Designing a nanobody against a Sphingomonas RelE/ParE toxin

The surface this nanobody covers combines one face of a helix, the loop that follows it, and an extended stretch of chain near the N-terminus. It offers nonpolar side chains, exposed backbone and several charges. The target is a type II toxin-antitoxin system RelE/ParE family toxin from Sphingomonas. All structures and binding effects described here are inferred by computation, not observed.

Target sequence: MGASGGDQAALAGRTRPVKVRWSARATADVQRLWLFAADRDIGLAERLEDELRQRAELLAAFPNMGRRISDNGHREISLVNLQCILRYRLADDVILIIRVHHARENRETP

Starting nanobody: QVQLVESGGGLVQAGGSLRLSCAASGYTFSIVAYGWYRQAPGKERELVAGIILSRGLYYYADSVKGRFTISRDNAKNTVYLQMNSLKPEDTAVYYCAAKQDIYTFDNYWGQGTQVTVSS

Predicted complex (target, then binder):
Amino acid sequence: MGASGGDQAALAGRTRPVKVRWSARATADVQRLWLFAADRDIGLAERLEDELRQRAELLAAFPNMGRRISDNGHREISLVNLQCILRYRLADDVILIIRVHHARENRETP
Amino acid sequence: QVQLVESGGGLVQAGGSLRLSCAASGYTFSIVAYGWYRQAPGKERELVAGIILSRGLYYYADSVKGRFTISRDNAKNTVYLQMNSLKPEDTAVYYCAAKQDIYTFDNYWGQGTQVTVSS
């Protein structure tokens, strides 16, 4: 197997790794949005996946990029190209993606 | 170890332009991402622009899209923030940050450069 660039991480020793995780609800949100897009055009569904992946990488690099939306540490970023909103929070060394919803959906919090 | 030094701040009239520079030195071969942050008095520090070098991915805050551009000169280990159509609300201390791993919370930070936009 080709060497990844990871061998030096053990020598650095003191980094605080960031993990990006998706809640069960966020995973279901993505599936619903994917099916909605695919019903129109499979190419739209593929672009949705690519854009979400790229935004997750940006979020890993810049965890505080989202706007604070409550006192409980939740943040949002707008995915303008997808007309979606991604809600997440920071907890210890984890970025937890909580919800992904279309901007036209009712956004009342139950 | 990485050191970052910002420059290019100053006083400018609304509608004007400034170009900020962030010179990196030290173990710069390992830098994988840069961000420009700003902090106005009494406000939280906010990310205004970022770049992930290996992915070619860019980020801009909504408040600066179309007006600010982040760029990099590979030969000089320098990242720039071109700020056009400046507004008084852009007044802040601007900080450069660098990451050696995008999957870590740790940043190297510069000391900041003041930008003041007069009306």

Numbering is sequential along each chain and follows no antibody scheme. At the start, the binder's CDR2 loop lies against the helix and nearby target Met65, using Ile52, Arg55, Leu57 and Tyr59. In CDR3, Tyr103 and Phe105 pair their backbones with target Val18 and Arg16, and Asp106 forms a salt bridge with that arginine.

The first variant combines Y34M, F105I and D106N, and predicted affinity decreases. The mutations remove a ring that rests on target Arg16, Val18, Pro63 and Asp93, along with the charge that pairs with Arg16. No reliable binding geometry emerges, so the new contacts are unknown.

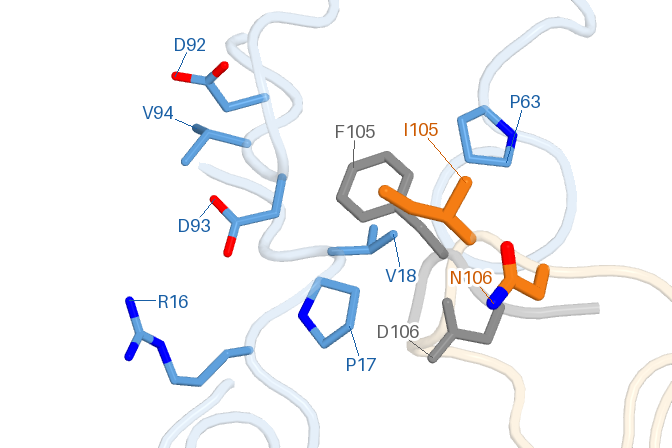
F105I and D106N beside target Arg16, Val18 and Asp93, with old side chains gray, new ones orange and target residues blue. Each close-up shows one of several predicted models, with close polar atoms joined by dashes; the text counts only contacts that most of the models share.

Y34R, Y58V and F105Y together are computed to be unfavorable. Binder Tyr34 in CDR1 and Tyr58 in CDR2 only graze target Phe62 and Leu58, while position 105 gains just a hydroxyl. The complex is too uncertain to show which change matters.

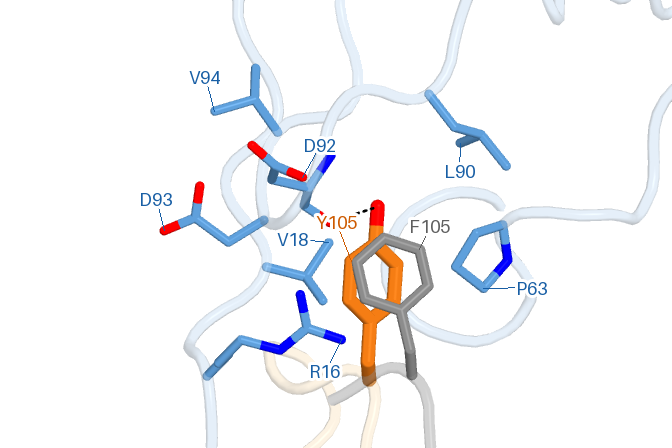
F105Y among target Arg16, Val18, Pro63 and Asp93.

With I52T, Y103I and F105R, the nanobody is less likely to bind, by the model, and has no clear placement. Binder Ile52 sits against target Glu57, Leu58 and Ala61, and Tyr103 against Ala60. Smaller side chains may cover this helix less well.

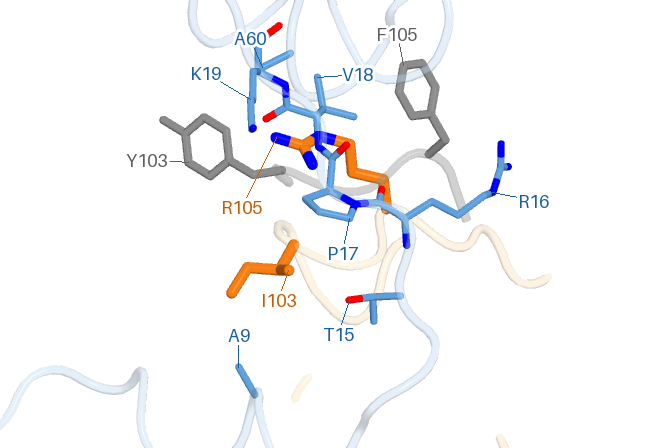
F105R and Y103I, overlaid on the earlier pose, near target Arg16, Val18 and Ala60.

The variant carrying L57Y, Y59I and D106L is predicted to bind more weakly. It reshapes the side chains that meet target Gln54, Leu58 and Met65, and leucine cannot replace the salt bridge to target Arg16. Its orientation on the target is unresolved.

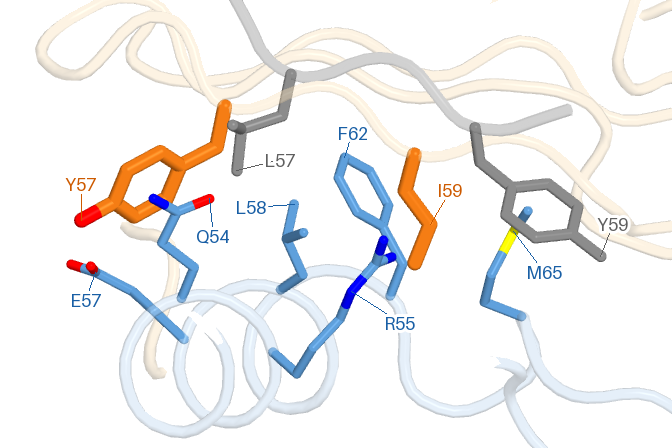
Y59I and L57Y facing target Gln54, Leu58 and Met65.

For Y34L, K99Y and F105I, predicted affinity decreases. A bulky ring replaces the flexible CDR3 lysine lying on target Ala61, while position 105 loses its own ring. Either could disturb the fit, but there is no dependable structure to check.

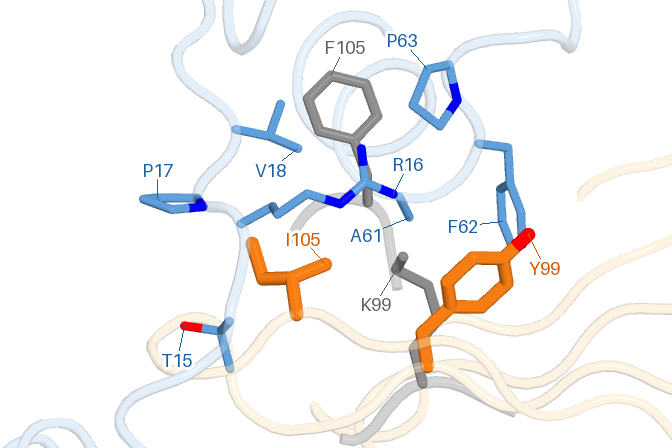
F105I and K99Y, overlaid on the earlier pose, near target Arg16, Ala61 and Pro63.

Combining L57Y, K99A and F105H is computed to be unfavorable. The geometry is again uncertain. Alanine offers target Ala61 less surface than lysine, and histidine is a smaller, more polar partner than phenylalanine for target Val18 and Pro63.

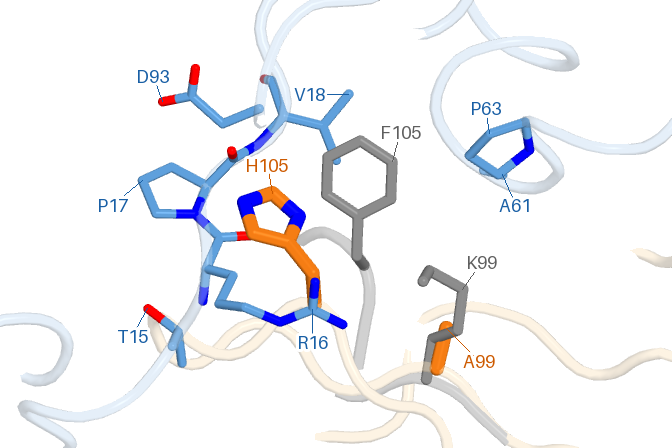
F105H and K99A, overlaid on the earlier pose, near target Val18, Ala61 and Pro63.

R55K, Y103F and F105L make binding less likely, by the model, so the starting design remains the best so far. The mutations keep a positive charge for target Glu57, a ring for Ala60 and a nonpolar group for Val18, yet no convincing complex forms. Preserving chemical class does not guarantee preserving fit.

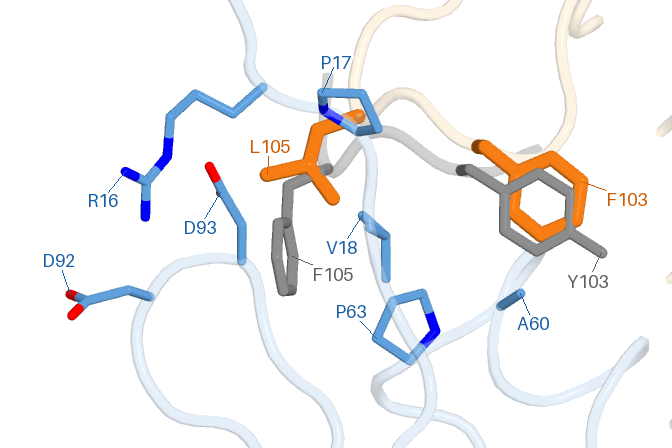
F105L and Y103F near target Arg16, Val18 and Ala60.

With Y59F, D101N and F105R, predicted affinity increases, and all three are carried forward. Binder Arg105 keeps the backbone pairing with target Arg16, and adds a hydrogen bond to the backbone of target Asp92 and a salt bridge with Asp93. Reaching this acidic loop plausibly offsets sitting near the positive Arg16. The binder shifts, and its Asp106 loses the salt bridge to Arg16. Binder Phe59 still meets target Met65, and position 101 makes no lasting contact before or after. F105R also appeared in an unfavorable variant, so its companions matter.

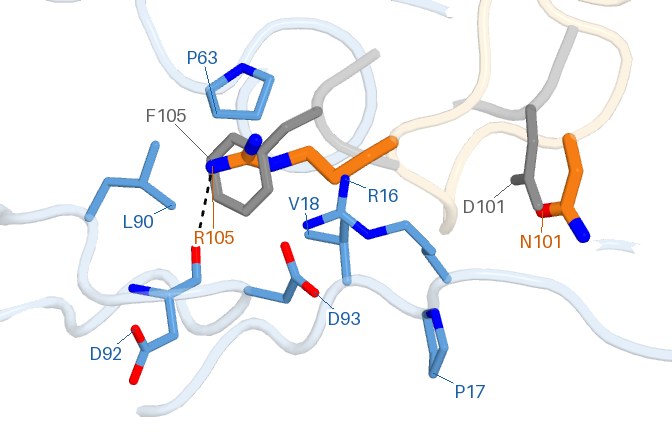
F105R and D101N, with target Arg16, Asp92 and Asp93.

Adding L57I, F59W and Y103F to this design is computed to be strongly unfavorable. Tryptophan may be too large for the place beside target Met65, but side chains facing target Leu58 and Ala60 change too, and the binder cannot be placed with confidence.

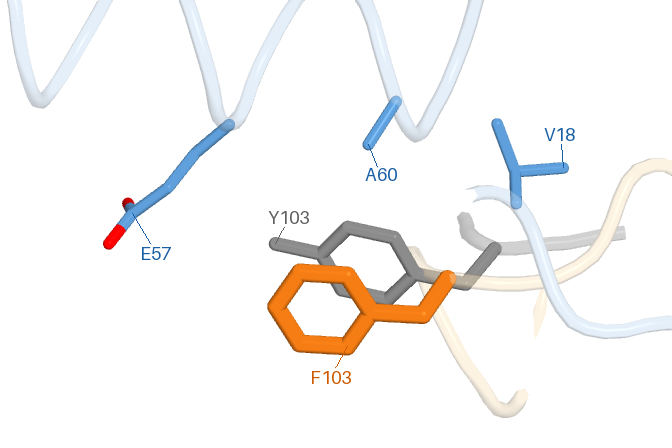
Y103F beside target Val18, Glu57 and Ala60.

The variant with A33S, Y34V and R55N is predicted to bind much more tightly and becomes the best design so far. Binder Asn55 hydrogen-bonds to target Glu57, replacing arginine's packing and salt bridge. The two CDR1 positions still only brush the target around Phe62, but CDR3 changes its contacts. Binder Lys99 goes from resting on target Ala61 to hydrogen-bonding with the backbones of Ala60 and Ala61, whose carbonyls at the helix end should suit an amino group. Binder Ile102 gains contact with target Glu57, while Thr104 leaves target Thr15. The smaller Val34 may give CDR3 room to settle, although no mutation is isolated.

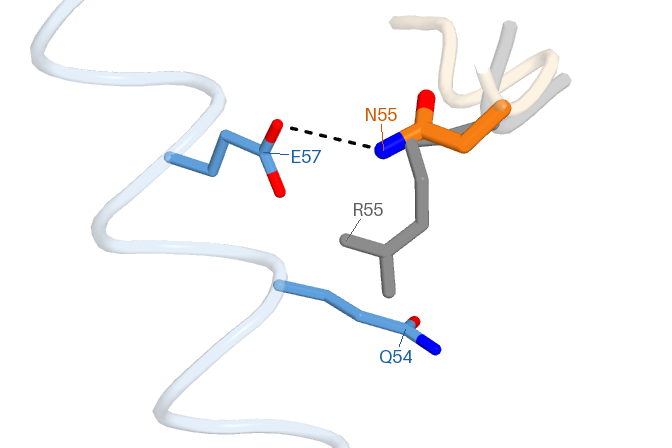
R55N beside target Gln54 and Glu57.

V34Y, N55R and F59Y restore three starting residues, and predicted affinity decreases sharply. Binder Arg55 regains its salt bridge with target Glu57 but also approaches target Arg53, which may repel it. Binder Tyr59 adds a hydrogen bond to the backbone of target Met65, and Arg105 gains packing against target Asp93. Extra contacts evidently need not improve a design, and the retained Ser33 is not enough to preserve the earlier gain.

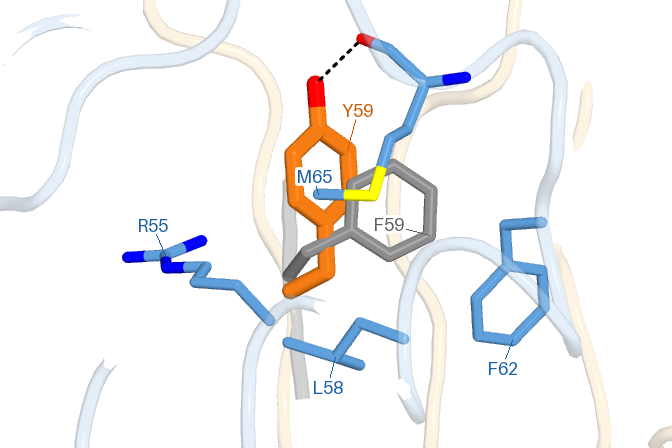
F59Y near target Leu58, Phe62 and Met65.

With F59L, Y103D and R105Y, the nanobody is far less likely to bind, by the model. Binder Leu59 still meets target Phe62 and Met65 and adds Leu58, so the trouble more probably lies in CDR3. Asp103 keeps its backbone pairing but lies on target Pro17 instead of Ala60. Tyr105 touches target Val18 and loses the hydrogen bonds to Arg16 and Asp92. Binder Lys99 also loses its bond to Ala60, and Ile102 its contact with target Glu57.

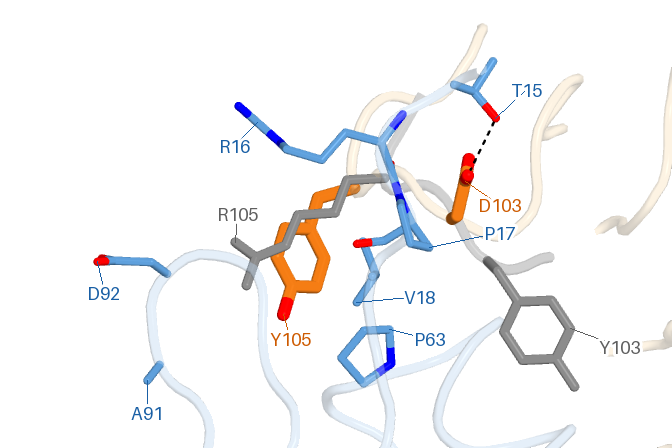
R105Y and Y103D near target Arg16, Pro17, Val18 and Asp92.

The combination V34I, G35L and D106Y is computed to be highly unfavorable, and yields no trustworthy arrangement. Leucine may not fit where binder Gly35 lies close to target Phe62. Tyrosine could also disrupt the hydrogen bond that binder Asp106 now makes to the backbone of target Arg16.

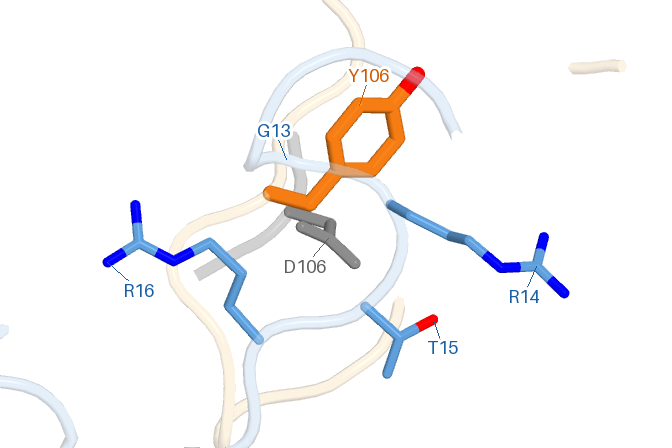
D106Y, overlaid on the earlier pose, near target Arg14, Thr15 and Arg16.

L57T, Y58K and R105I give a variant predicted to bind much more weakly. Its position is uncertain, but threonine offers less nonpolar surface to target Gln54, Glu57 and Leu58, and isoleucine cannot reproduce arginine's side-chain hydrogen bond to target Asp92.

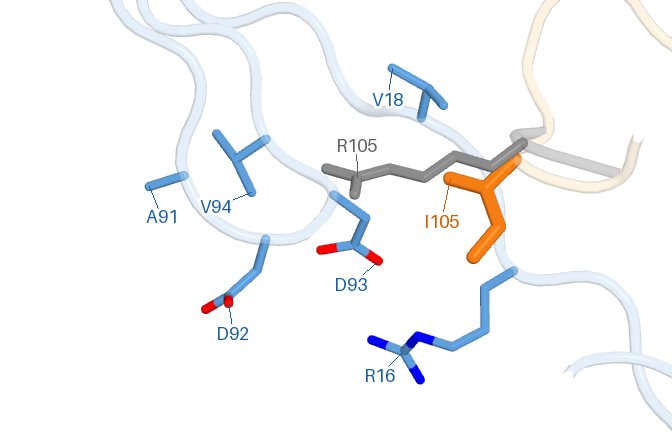
R105I among target Arg16, Val18, Asp92 and Asp93.

V32A, S54K and N107E are computed to be favorable, and this variant becomes the best design so far. These positions, one in each CDR, make no persistent target contact before or after. Binder Asp106 recovers its salt bridge with target Arg16, which suggests an indirect benefit, but the contacts do not explain how it arises.

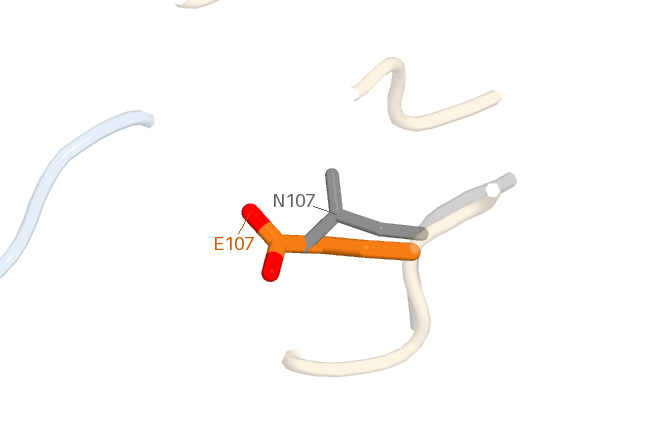
N107E, with no target residue near enough to be drawn.

With K99T, T104S and R105S, predicted affinity decreases. Binder Thr99 loses the hydrogen bonds to the helix end, and Ser105 only skims target Arg16 and Val18. Ser104 still hydrogen-bonds with Arg16, but binder Asp106 loses both its hydrogen bond and its salt bridge there. The short side chains at 99 and 105 seem to lack the necessary reach.

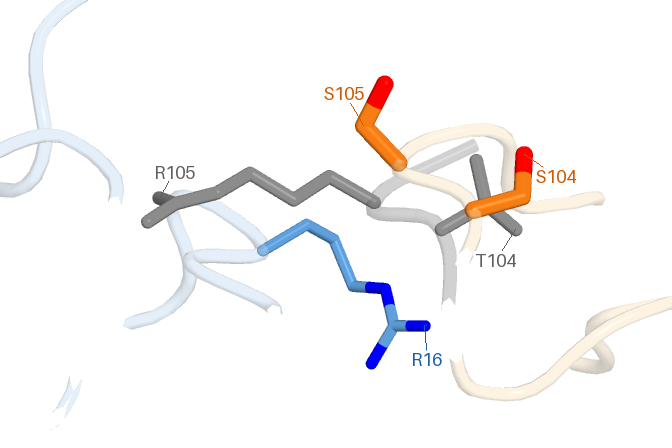
R105S and T104S beside target Arg16, with the earlier binder overlaid on the new pose.

The variant with Y58I, Y103R and D106S is less likely to bind, by the model. Position 58 stays peripheral. Binder Arg103 keeps the backbone pairing with target Val18 but leaves Ala60, and Ser106 gives up aspartate's bonds to target Arg16. Binder Thr104 and Arg105 each lose a hydrogen bond to Arg16 as well, suggesting that these CDR3 residues hold one another in place.

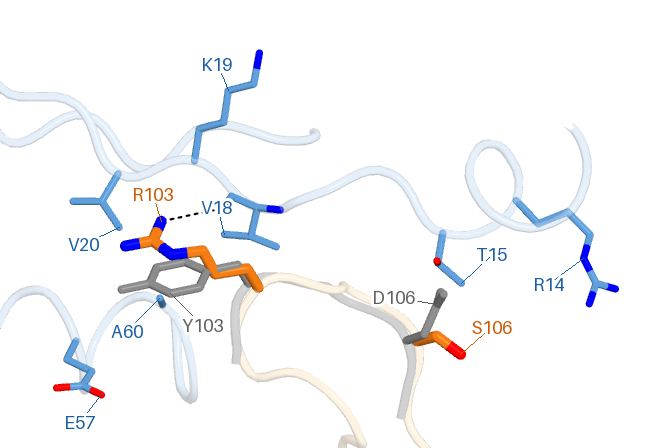
Y103R and D106S near target Thr15, Val18 and Ala60.

Introducing L57I, Y58K and F59P is computed to be unfavorable. Binder Ile57 keeps target Gln54 and Leu58 but loses Glu57, Lys58 makes no stable contact, and Pro59 meets target Leu58 and Phe62 in place of Met65. Binder Asn55 loses its hydrogen bond to Glu57, so CDR2 may sit less well, even though Asp106 gains a bond to the backbone of target Thr15.

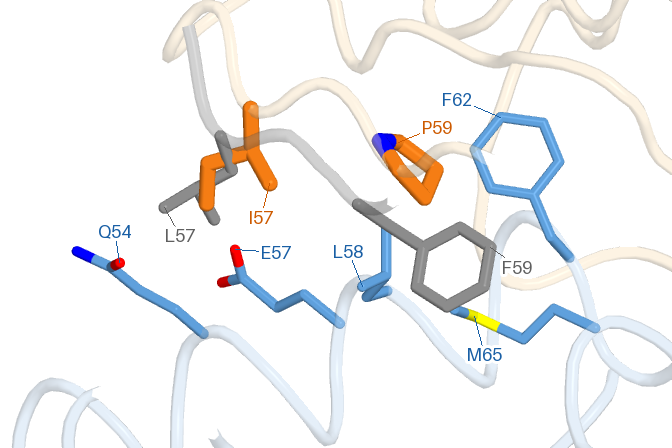
L57I and F59P facing target Glu57, Leu58, Phe62 and Met65.

With F59S, Y103R and R105Q, the nanobody is predicted to bind more weakly. Binder Ser59 touches target Leu58 instead of Met65, while Arg103 this time retains both target Val18 and Ala60. Binder Gln105 lies against target Val18 and Asp93 and hydrogen-bonds to Arg16, but loses the backbone pairing and the bond to Asp92. The salt bridge from binder Asp106 also disappears, so several losses may contribute.

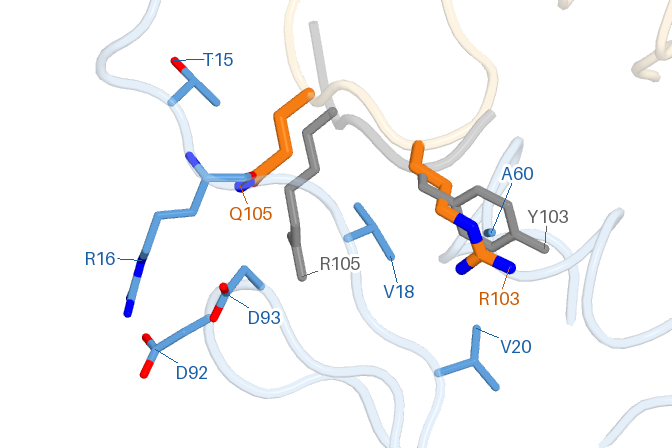
R105Q and Y103R near target Arg16, Val18, Ala60 and Asp93.

The best design overall carries V32A, A33S, Y34V, S54K, R55N, Y59F, D101N, F105R and N107E. It is predicted to bind much more tightly than the starting nanobody, and its interface is modelled with confidence.

Final nanobody: QVQLVESGGGLVQAGGSLRLSCAASGYTFSIASVGWYRQAPGKERELVAGIILKNGLYFYADSVKGRFTISRDNAKNTVYLQMNSLKPEDTAVYYCAAKQNIYTRDEYWGQGTQVTVSS

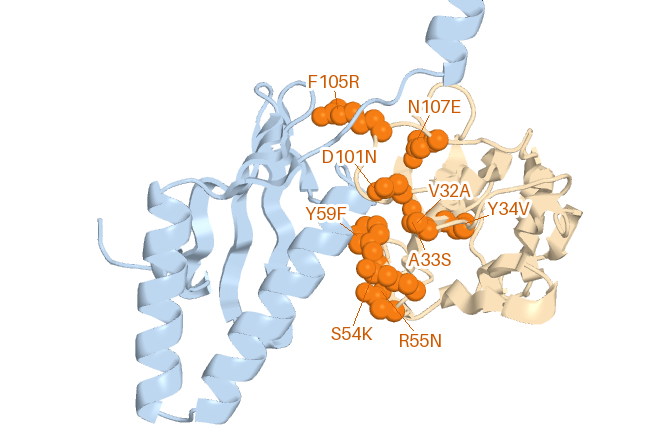
The final complex, with the target pale blue, the binder pale orange and side chains that differ from the start as orange spheres.

Against this target, the predictions favor a CDR3 that pairs its backbone with target Val18 and Arg16 through binder positions 103 and 105. The preferred side chains are tyrosine at 103 to cover target Ala60, arginine at 105 to reach the acidic loop at target Asp92, and threonine at 104 and aspartate at 106 to bond with Arg16. At the helix end, they favor a long hydrogen-bond donor, binder Lys99.

Along the helix and the following loop, they favor nonpolar cover from binder Leu47, Ile52, Leu57, Phe59 and Ile102, with neutral Asn55 facing target Glu57 and compact Val34 near target Phe62. They disfavor variants that shorten binder residues 99 or 105, remove the acid at 106, replace Tyr103 or Leu57, or put leucine at 35 or tryptophan at 59. Because the mutations come in groups, these preferences are best supported in combination.